Variants of a minibinder against a Streptomyces anti-sigma factor antagonist

The target is an anti-sigma factor antagonist from Streptomyces, a member of a family that helps regulate bacterial transcription. The site is formed by two helical stretches and their adjoining loops, with hydrophobic side chains lying among polar and charged ones.

Target sequence: MTGNRPDPEGHTELDVRTGRPTPDSRLITVSGELDRGTRDRFDRVARAVLAERPATVLVELSGTGFIDSSGLTSLINAYRTALQTGVRLALVAPSEPVARILALTGIDQVIDSYPTSGAALHA

The starting design is an 88-residue helical minibinder: MSLREVFIEFFKILKEFLENPEVTLEEFKEKADKLNEERPKFDPENQKKAKRKYRDVYVLGDVANDNPEIKEIHAERVQRQIEELERQ

A model of the two together, with the target as the first chain:
């Protein structure tokens, strides 16, 4: 039996899902830990969504319980790509630990953050 | 040394790194590690908070190292945290 092997049972440290809350927007929902080991999944999804050039991309972080410097860099890179391509990127409902790091770094002054997707869409 | 004083010292180490280009990431981490080794052991609840602050400060240093353009805003925010802690 494979007791400690990596197993494709659907257990991941990061879950990244997409949605379309309005015809002109995309939602990226990120759950788990966004770090050096998991950021590639986020980066791939964000790249694909941003390539569609929607009017707005929301990154929902309520289920993200941990973020390291690599994960924050991935968020910043997504924001930079959005700026370069005319897409508005905003964060939604960052968890308490993530919100604290965003505030301490000042990233919350660079990337707008909202408590709900609805608030972000009506901004 | 209280938990509050430990938080202040972690933030001061970070602020020095953010503001002084002569301080390397390695020197910053060495100072943070030394503080974490020398700080008091607290009751379990406060020990968790001290461990989290140490982890947070490491993350914040790495972010600044990888994204130098945010260092000025970052340093201002860290200074506000120090001032808030000192008012308690």
């Amino acid at each position: 039996m494979t007791g400690n092997r990596p197993d494709p049972e659907g257990h991941t440290e990061l879950d990244v899902r997409t949605g379309r809350p309005t015809p002109d927007s995309r939602l990226i929902t990120v759950s788990g830990e966004l770090d050096r080991g998991t950021r590639d999944r986020f980066d791939r999804v964000a790249r694909a969504v941003l390539a569609e050039r929607p009017a707005t991309v929301l990154v929902e972080l309520s289920g993200t319980g941990f973020i390291d410097s690599s994960g924050l860099t991935s968020l910043i890179n997504a924001y930079r790509t959005a700026l370069q391509t005319g897409v508005r990127l905003a964060l939604v409902a960052p968890s308490e630990p993530v919100a604290r790091i965003l505030a301490l770094t000042g990233i919350d002054q660079v990337i707008d953050s909202y408590p709900t997707s609805g608030a972000a869409l009506h901004a | 040394m209280s938990l509050r004083e430990v938080f202040i010292e972690f933030f001061k180490i970070l602020k020095e790194f953010l503001e002084n280009p002569e301080v390397t990431l390695e020197e910053f981490k060495e100072k943070a590690d030394k503080l974490n080794e020398e700080r008091p052991k607290f009751d379990p609840e406060n020990q968790k908070k001290a461990k989290r602050k140490y982890r947070d400060v490491y993350v914040l240093g790495d972010v600044a190292n990888d994204n130098p353009e945010i260092k000025e805003i970052h340093a201002e925010r860290v200074q506000r945290q120090i001032e808030e802690l000192e008012r308690q």

All structures and binding effects here are computed predictions, and none is an experimental result. Each step applies one or more edits to the template, meaning the best design so far. The first template is the starting design, which cannot be placed on the target with confidence.

1. V63->S, in binder helix 3, makes predicted binding weaker. A small hydrophobic side chain gives way to a smaller, polar one, but neither version has a reliable placement on the target, so contacts cannot explain the difference. The starting design remains the template.

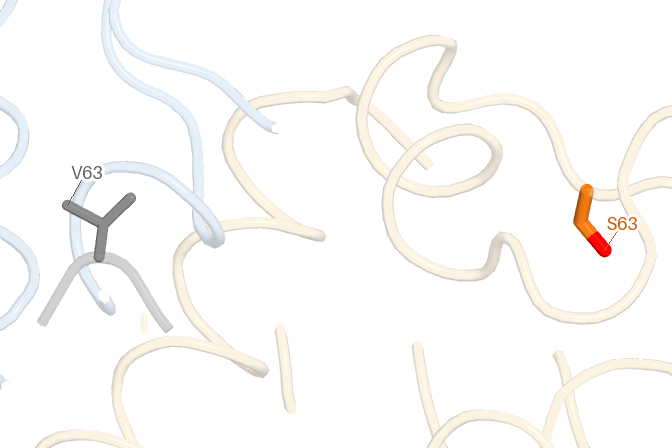
V63->S, with the old binder laid onto the new pose, the old side chain gray and the new one orange; target residues are blue in close-ups, but none is near enough to draw here. Throughout, dashed lines are the polar contacts of just the one model drawn; only those that persist from model to model count as bonds in the text.

2. D56->E, also in helix 3, gives a predicted gain. The binder now takes a defined position, with E56 lying against target R100 and forming a salt bridge to it. The charge is unchanged, so the likely advantage is reach: one more methylene lets the carboxylate meet the arginine. E56 is carried forward.

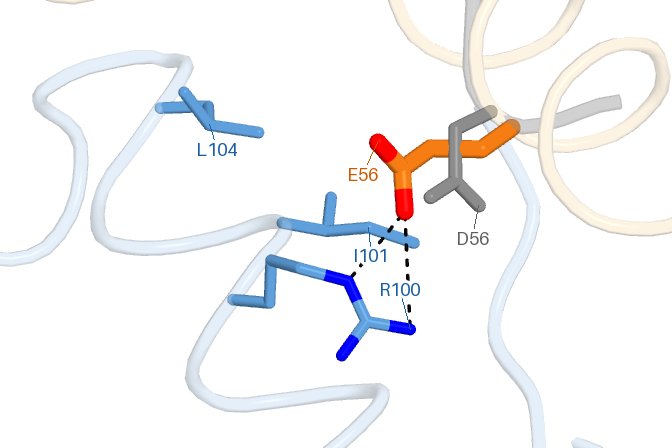
D56->E, shown with target R100, I101 and L104.

3. L60->H in helix 3, together with E69->Y and Q81->M in helix 4, produces a large predicted loss. In the template, binder L60 rests against target I101 and L104, binder E69 pairs with target R80, and binder Q81 leans on target L104. The variant has no dependable pose. A polar ring on a hydrophobic patch and a missing salt bridge are both plausible costs, but the three edits cannot be separated. None is kept.

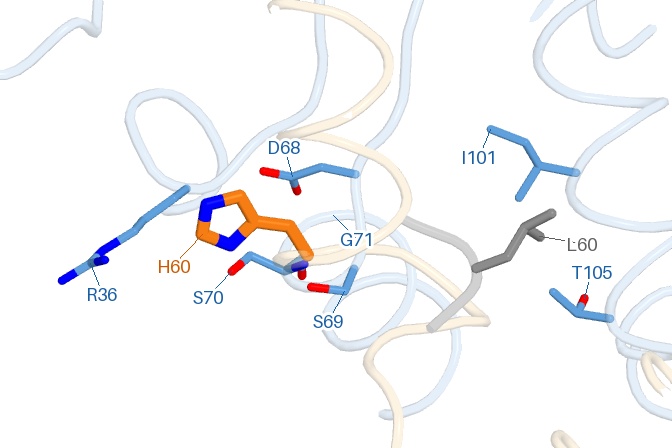
L60->H, with the variant laid onto the earlier pose and target residues including D68, S69, I101 and T105.

4. With H74->R in helix 4, predicted binding is much weaker. The histidine sits against target T105, whereas the arginine variant cannot be docked with confidence. A long, positively charged side chain probably fits poorly against this small, uncharged residue. The template keeps H74.

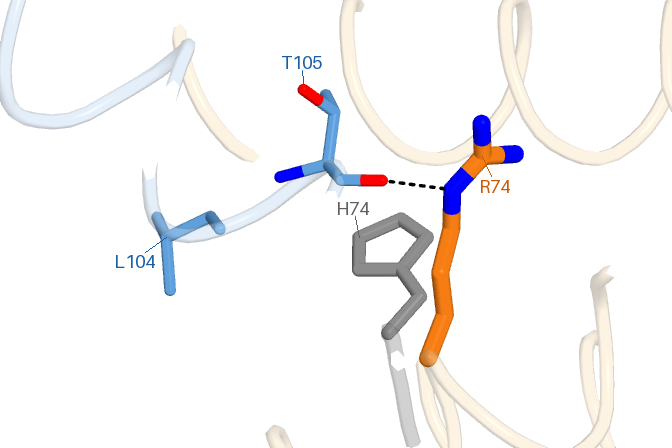
H74->R, shown with target L104 and T105.

5. The predicted effect of I73->K, one residue earlier, is negative. The isoleucine only grazes target T105, G106 and Q109, yet with lysine the binding mode becomes uncertain. Such light contacts do not explain much, and the isoleucine may matter for the binder's own packing. The edit is dropped.

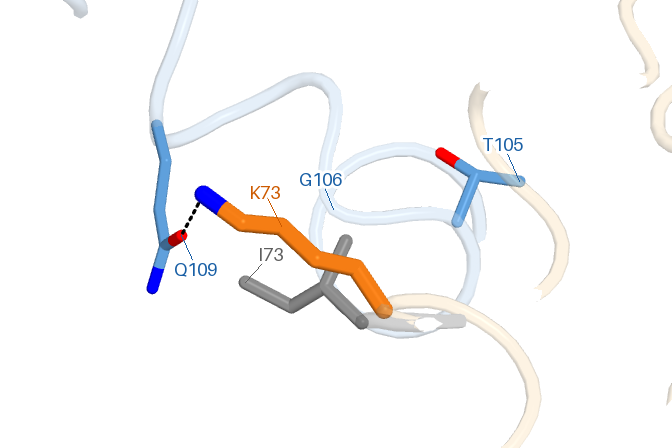
I73->K, shown with target T105, G106 and Q109.

6. D62->N in helix 3, combined with E69->V and R77->E in helix 4, brings a predicted loss. In the template, binder D62 just brushes target S69, and binder E69 has its salt bridge to target R80. Binder R77 does much more: it hydrogen-bonds to the backbone of target A103, lies along L104 and Q109, and pairs with D108. The variant loses its defined pose. Putting a negative charge opposite target D108 is a likely cause, although the other edits may contribute. The template stands.

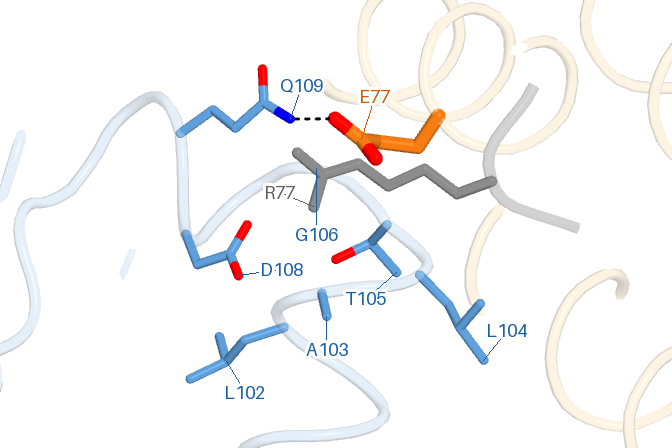
R77->E, shown with target residues including A103, L104, D108 and Q109.

7. Q81->L, in helix 4, leaves predicted binding weaker. The glutamine contacts target L104, and leucine might seem a natural partner for another leucine, but the variant has no reliable placement. The polar amide may be useful here, although the L104 contact alone does not show why. Binder Q81 stays.

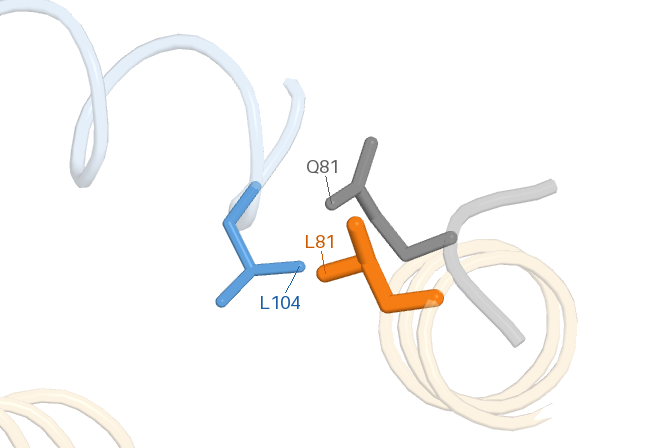
Q81->L, shown with target L104.

8. N67->Y, in the loop between binder helices 3 and 4, gives a large predicted gain. The asparagine scarcely reaches target T73 and I76, while the tyrosine hydrogen-bonds to T73 and rests against I76. A ring bearing a hydroxyl seems well suited to these adjacent polar and hydrophobic residues. Contacts also appear near the target's N-terminus, where binder D33 lies against target R5 in a salt bridge and binder Y54 meets target P6. This variant becomes the template.

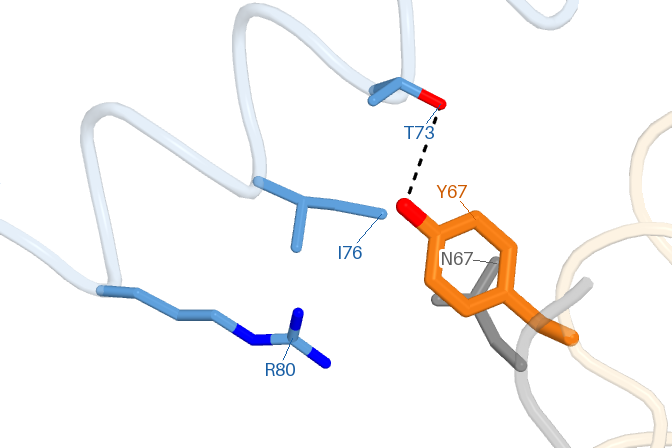
N67->Y, shown with target T73, I76 and R80.

9. N36->T, in helix 2, has a negative predicted effect. The asparagine makes a glancing contact with target N4, and the threonine makes no consistent one. Elsewhere, binder Y54, V63 and Q81 lose their packing against target P6, L72 and L104, respectively. These scattered losses suggest a shift in how the binder sits, perhaps because a beta-branched residue disturbs the helix. The edit is not kept.

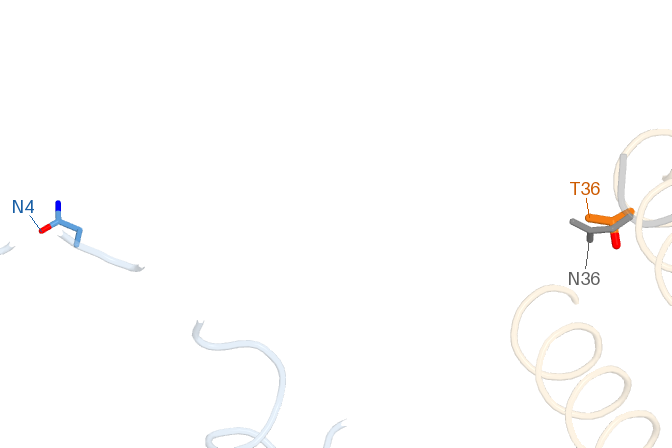
N36->T, shown with target N4.

10. R55->Q and E56->S in helix 3, with R77->K in helix 4, make predicted binding far weaker. All three original residues form salt bridges: binder R55 with target E33, binder E56 with target R100, and binder R77 with target D108. R55 also lies against target P6 and F66. Glutamine and serine remove charges, while lysine keeps its charge but lacks arginine's broad hydrogen-bonding group. The pose becomes uncertain, and no single edit can be blamed. The template is unchanged.

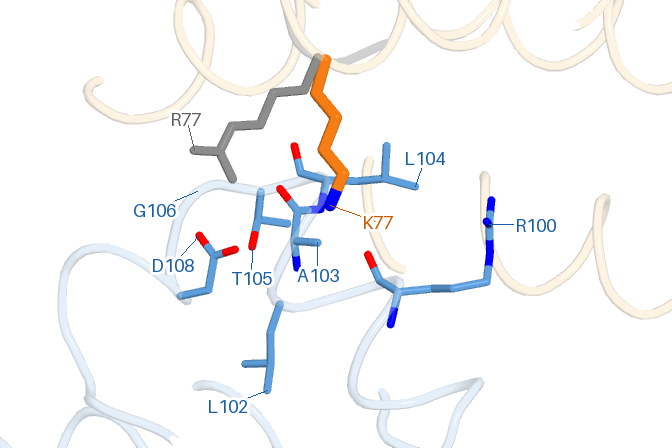
R77->K, with the variant laid onto the earlier pose and target residues including A103, L104 and D108.

11. K29->Q, in helix 2, results in a predicted loss. The lysine lies against target R5, whereas the glutamine finds no lasting partner, and binder Y54 again loses target P6. Lysine and arginine are both positive, so any benefit from their contact presumably comes from packing of the long side chains. The template retains K29.

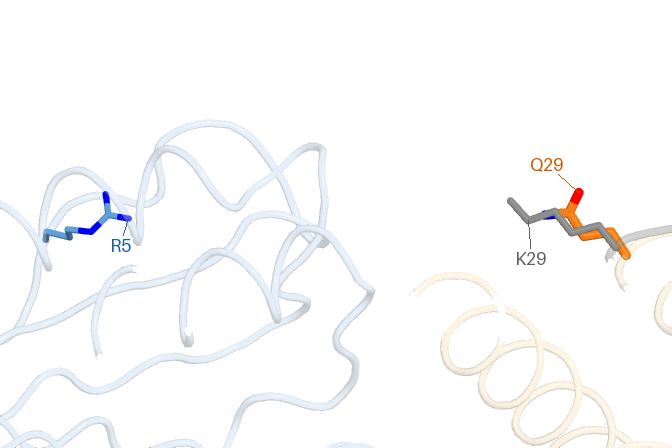
K29->Q, shown with target R5.

12. With H74->M in helix 4, predicted binding is stronger. In the current template the histidine contacts target L104 and T105. Methionine keeps only T105, and binder V63 loses target L72, so the contacts do not account for the gain. A flexible, nonpolar side chain may simply fit better here, which would agree with the poor showing of arginine in step 4. M74 joins the template.

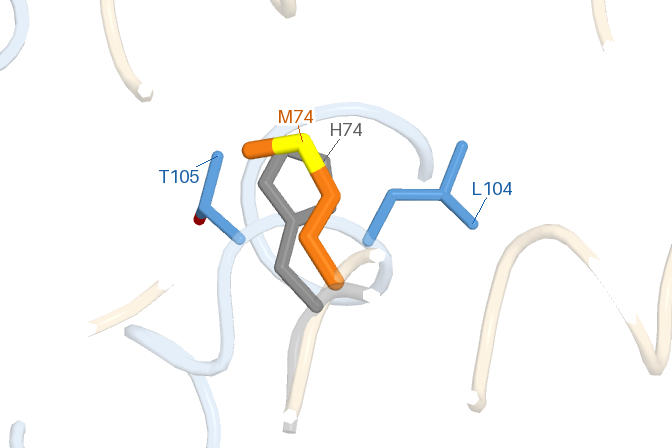
H74->M, shown with target L104 and T105.

13. N36->H, in helix 2, leaves predicted binding essentially unchanged. In this template the asparagine has no persistent contact, and the histidine only skims target N4. Read alongside step 9, this suggests a peripheral position that adds little directly but does not accept every side chain. The template keeps N36.

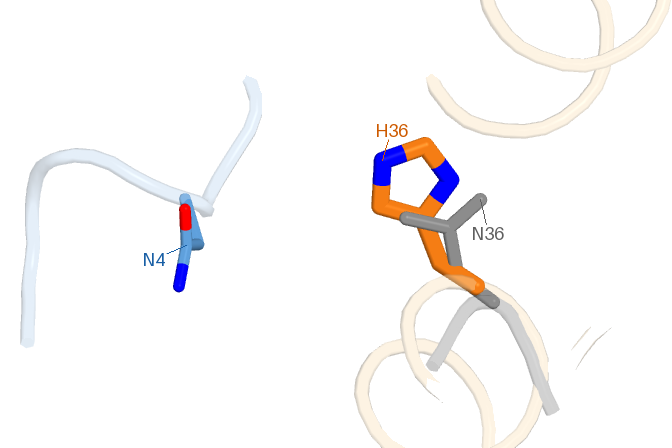
N36->H, shown with target N4.

14. D33->E and E37->Y in helix 2, plus R77->F in helix 4, have a strongly negative predicted effect. Neither helix 2 residue holds a steady contact in the template, while binder R77 still engages target L104, D108 and the backbone of A103. Phenylalanine can supply neither the salt bridge nor the side-chain hydrogen bond, and the variant cannot be placed reliably. That makes R77->F the main suspect, though it is not tested alone. All three edits are discarded.

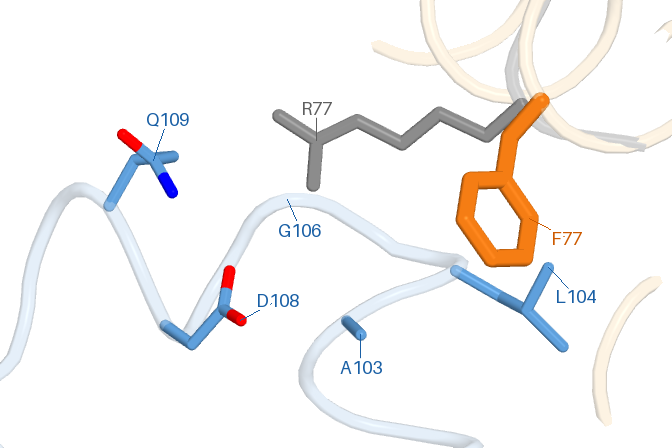
R77->F, shown with target A103, L104, G106, D108 and Q109.

15. E56->Y in helix 3, along with M74->F and Q81->D in helix 4, causes a large predicted loss. In the template, target R100 takes a salt bridge from binder E56 and a hydrogen bond from binder Q81, which also contacts target L104. Binder M74 rests on target T105. Tyrosine removes the charge, aspartate shortens the reach, and phenylalanine replaces a flexible chain with a rigid ring. Any of these could explain why the pose is no longer well defined. The template stays as it is.

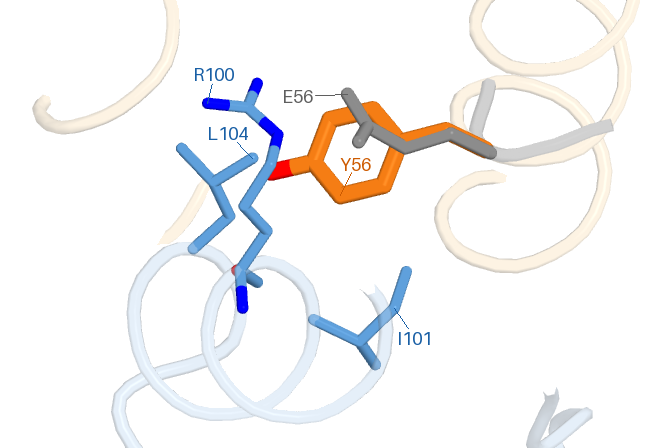
E56->Y, with the variant laid onto the earlier pose and target R100, I101 and L104.

16. The predicted effect of D62->T, in helix 3, is about neutral. Both side chains make only marginal contact with target S69, so the negative charge appears to contribute little. Binder D62 is retained.

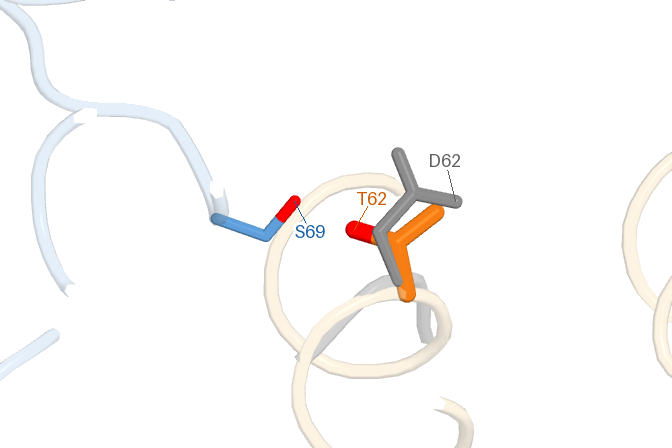
D62->T, shown with target S69.

17. V63->F and D66->A in helix 3, with I70->A in helix 4, yield a predicted gain. The valine contacts target S69 and T105, while the phenylalanine reaches L72, I76, T105 and I107, a largely hydrophobic surface spanning both helical stretches. Binder A66 gives up a faint contact with target S69, binder A70 keeps only a trace of the isoleucine's contact with target T105, and binder L60 loses target I101. The ring is the likeliest source of the gain, with the alanines perhaps making room, but no variant isolates it. All three edits are kept.

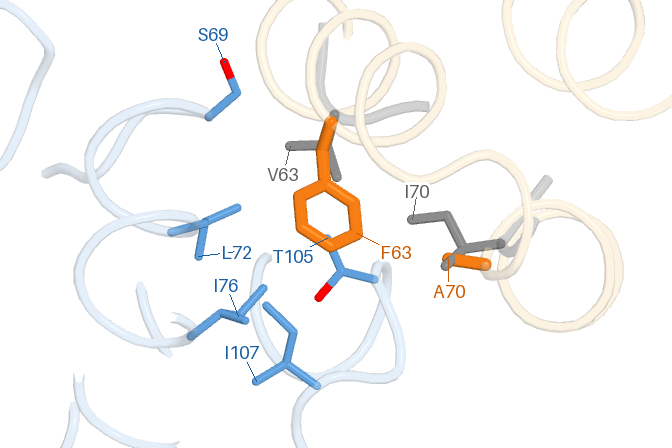
V63->F and I70->A, shown with target S69, L72, I76, T105 and I107.

The best design overall comes from step 17 and carries D56->E, V63->F, D66->A, N67->Y, I70->A and H74->M. Its predicted binding is much stronger than that of the start, and its interface is modelled with confidence.

Final sequence: MSLREVFIEFFKILKEFLENPEVTLEEFKEKADKLNEERPKFDPENQKKAKRKYREVYVLGDFANAYPEAKEIMAERVQRQIEELERQ

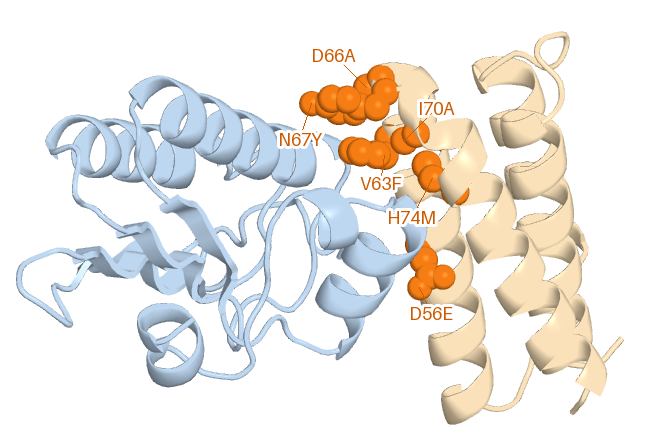
The whole final complex, with the target pale blue, the binder pale orange and the side chains that differ from the start as orange spheres.

For this target, the predictions favor a hydrophobic center built mainly from binder helices 3 and 4. Binder V59 covers target F66, D68 and I101, binder F11 and L60 meet target L104, and an aromatic residue at binder position 63 spans target L72, I76, T105 and I107. Methionine is preferred at binder position 74, against target T105. Tyrosine at position 67 offers both a hydrogen bond to target T73 and a ring for target I76.

Around that center, the predictions favor long side chains of complementary charge: binder R55 for target E33, binder E56 for target R100, and binder R77 for target D108 and the backbone of A103. The case for the two arginines rests on contacts and combined edits. Binder K53 remains close to the like charge of target R100, and no step tests it.

The predictions argue against serine at binder position 63, lysine at 73, arginine at 74 and leucine at 81, as well as combinations that disturb the salt bridges. Positions 36 and 62 allow some variation, but even the periphery needs care, since threonine at 36 and glutamine at 29 both weaken predicted binding.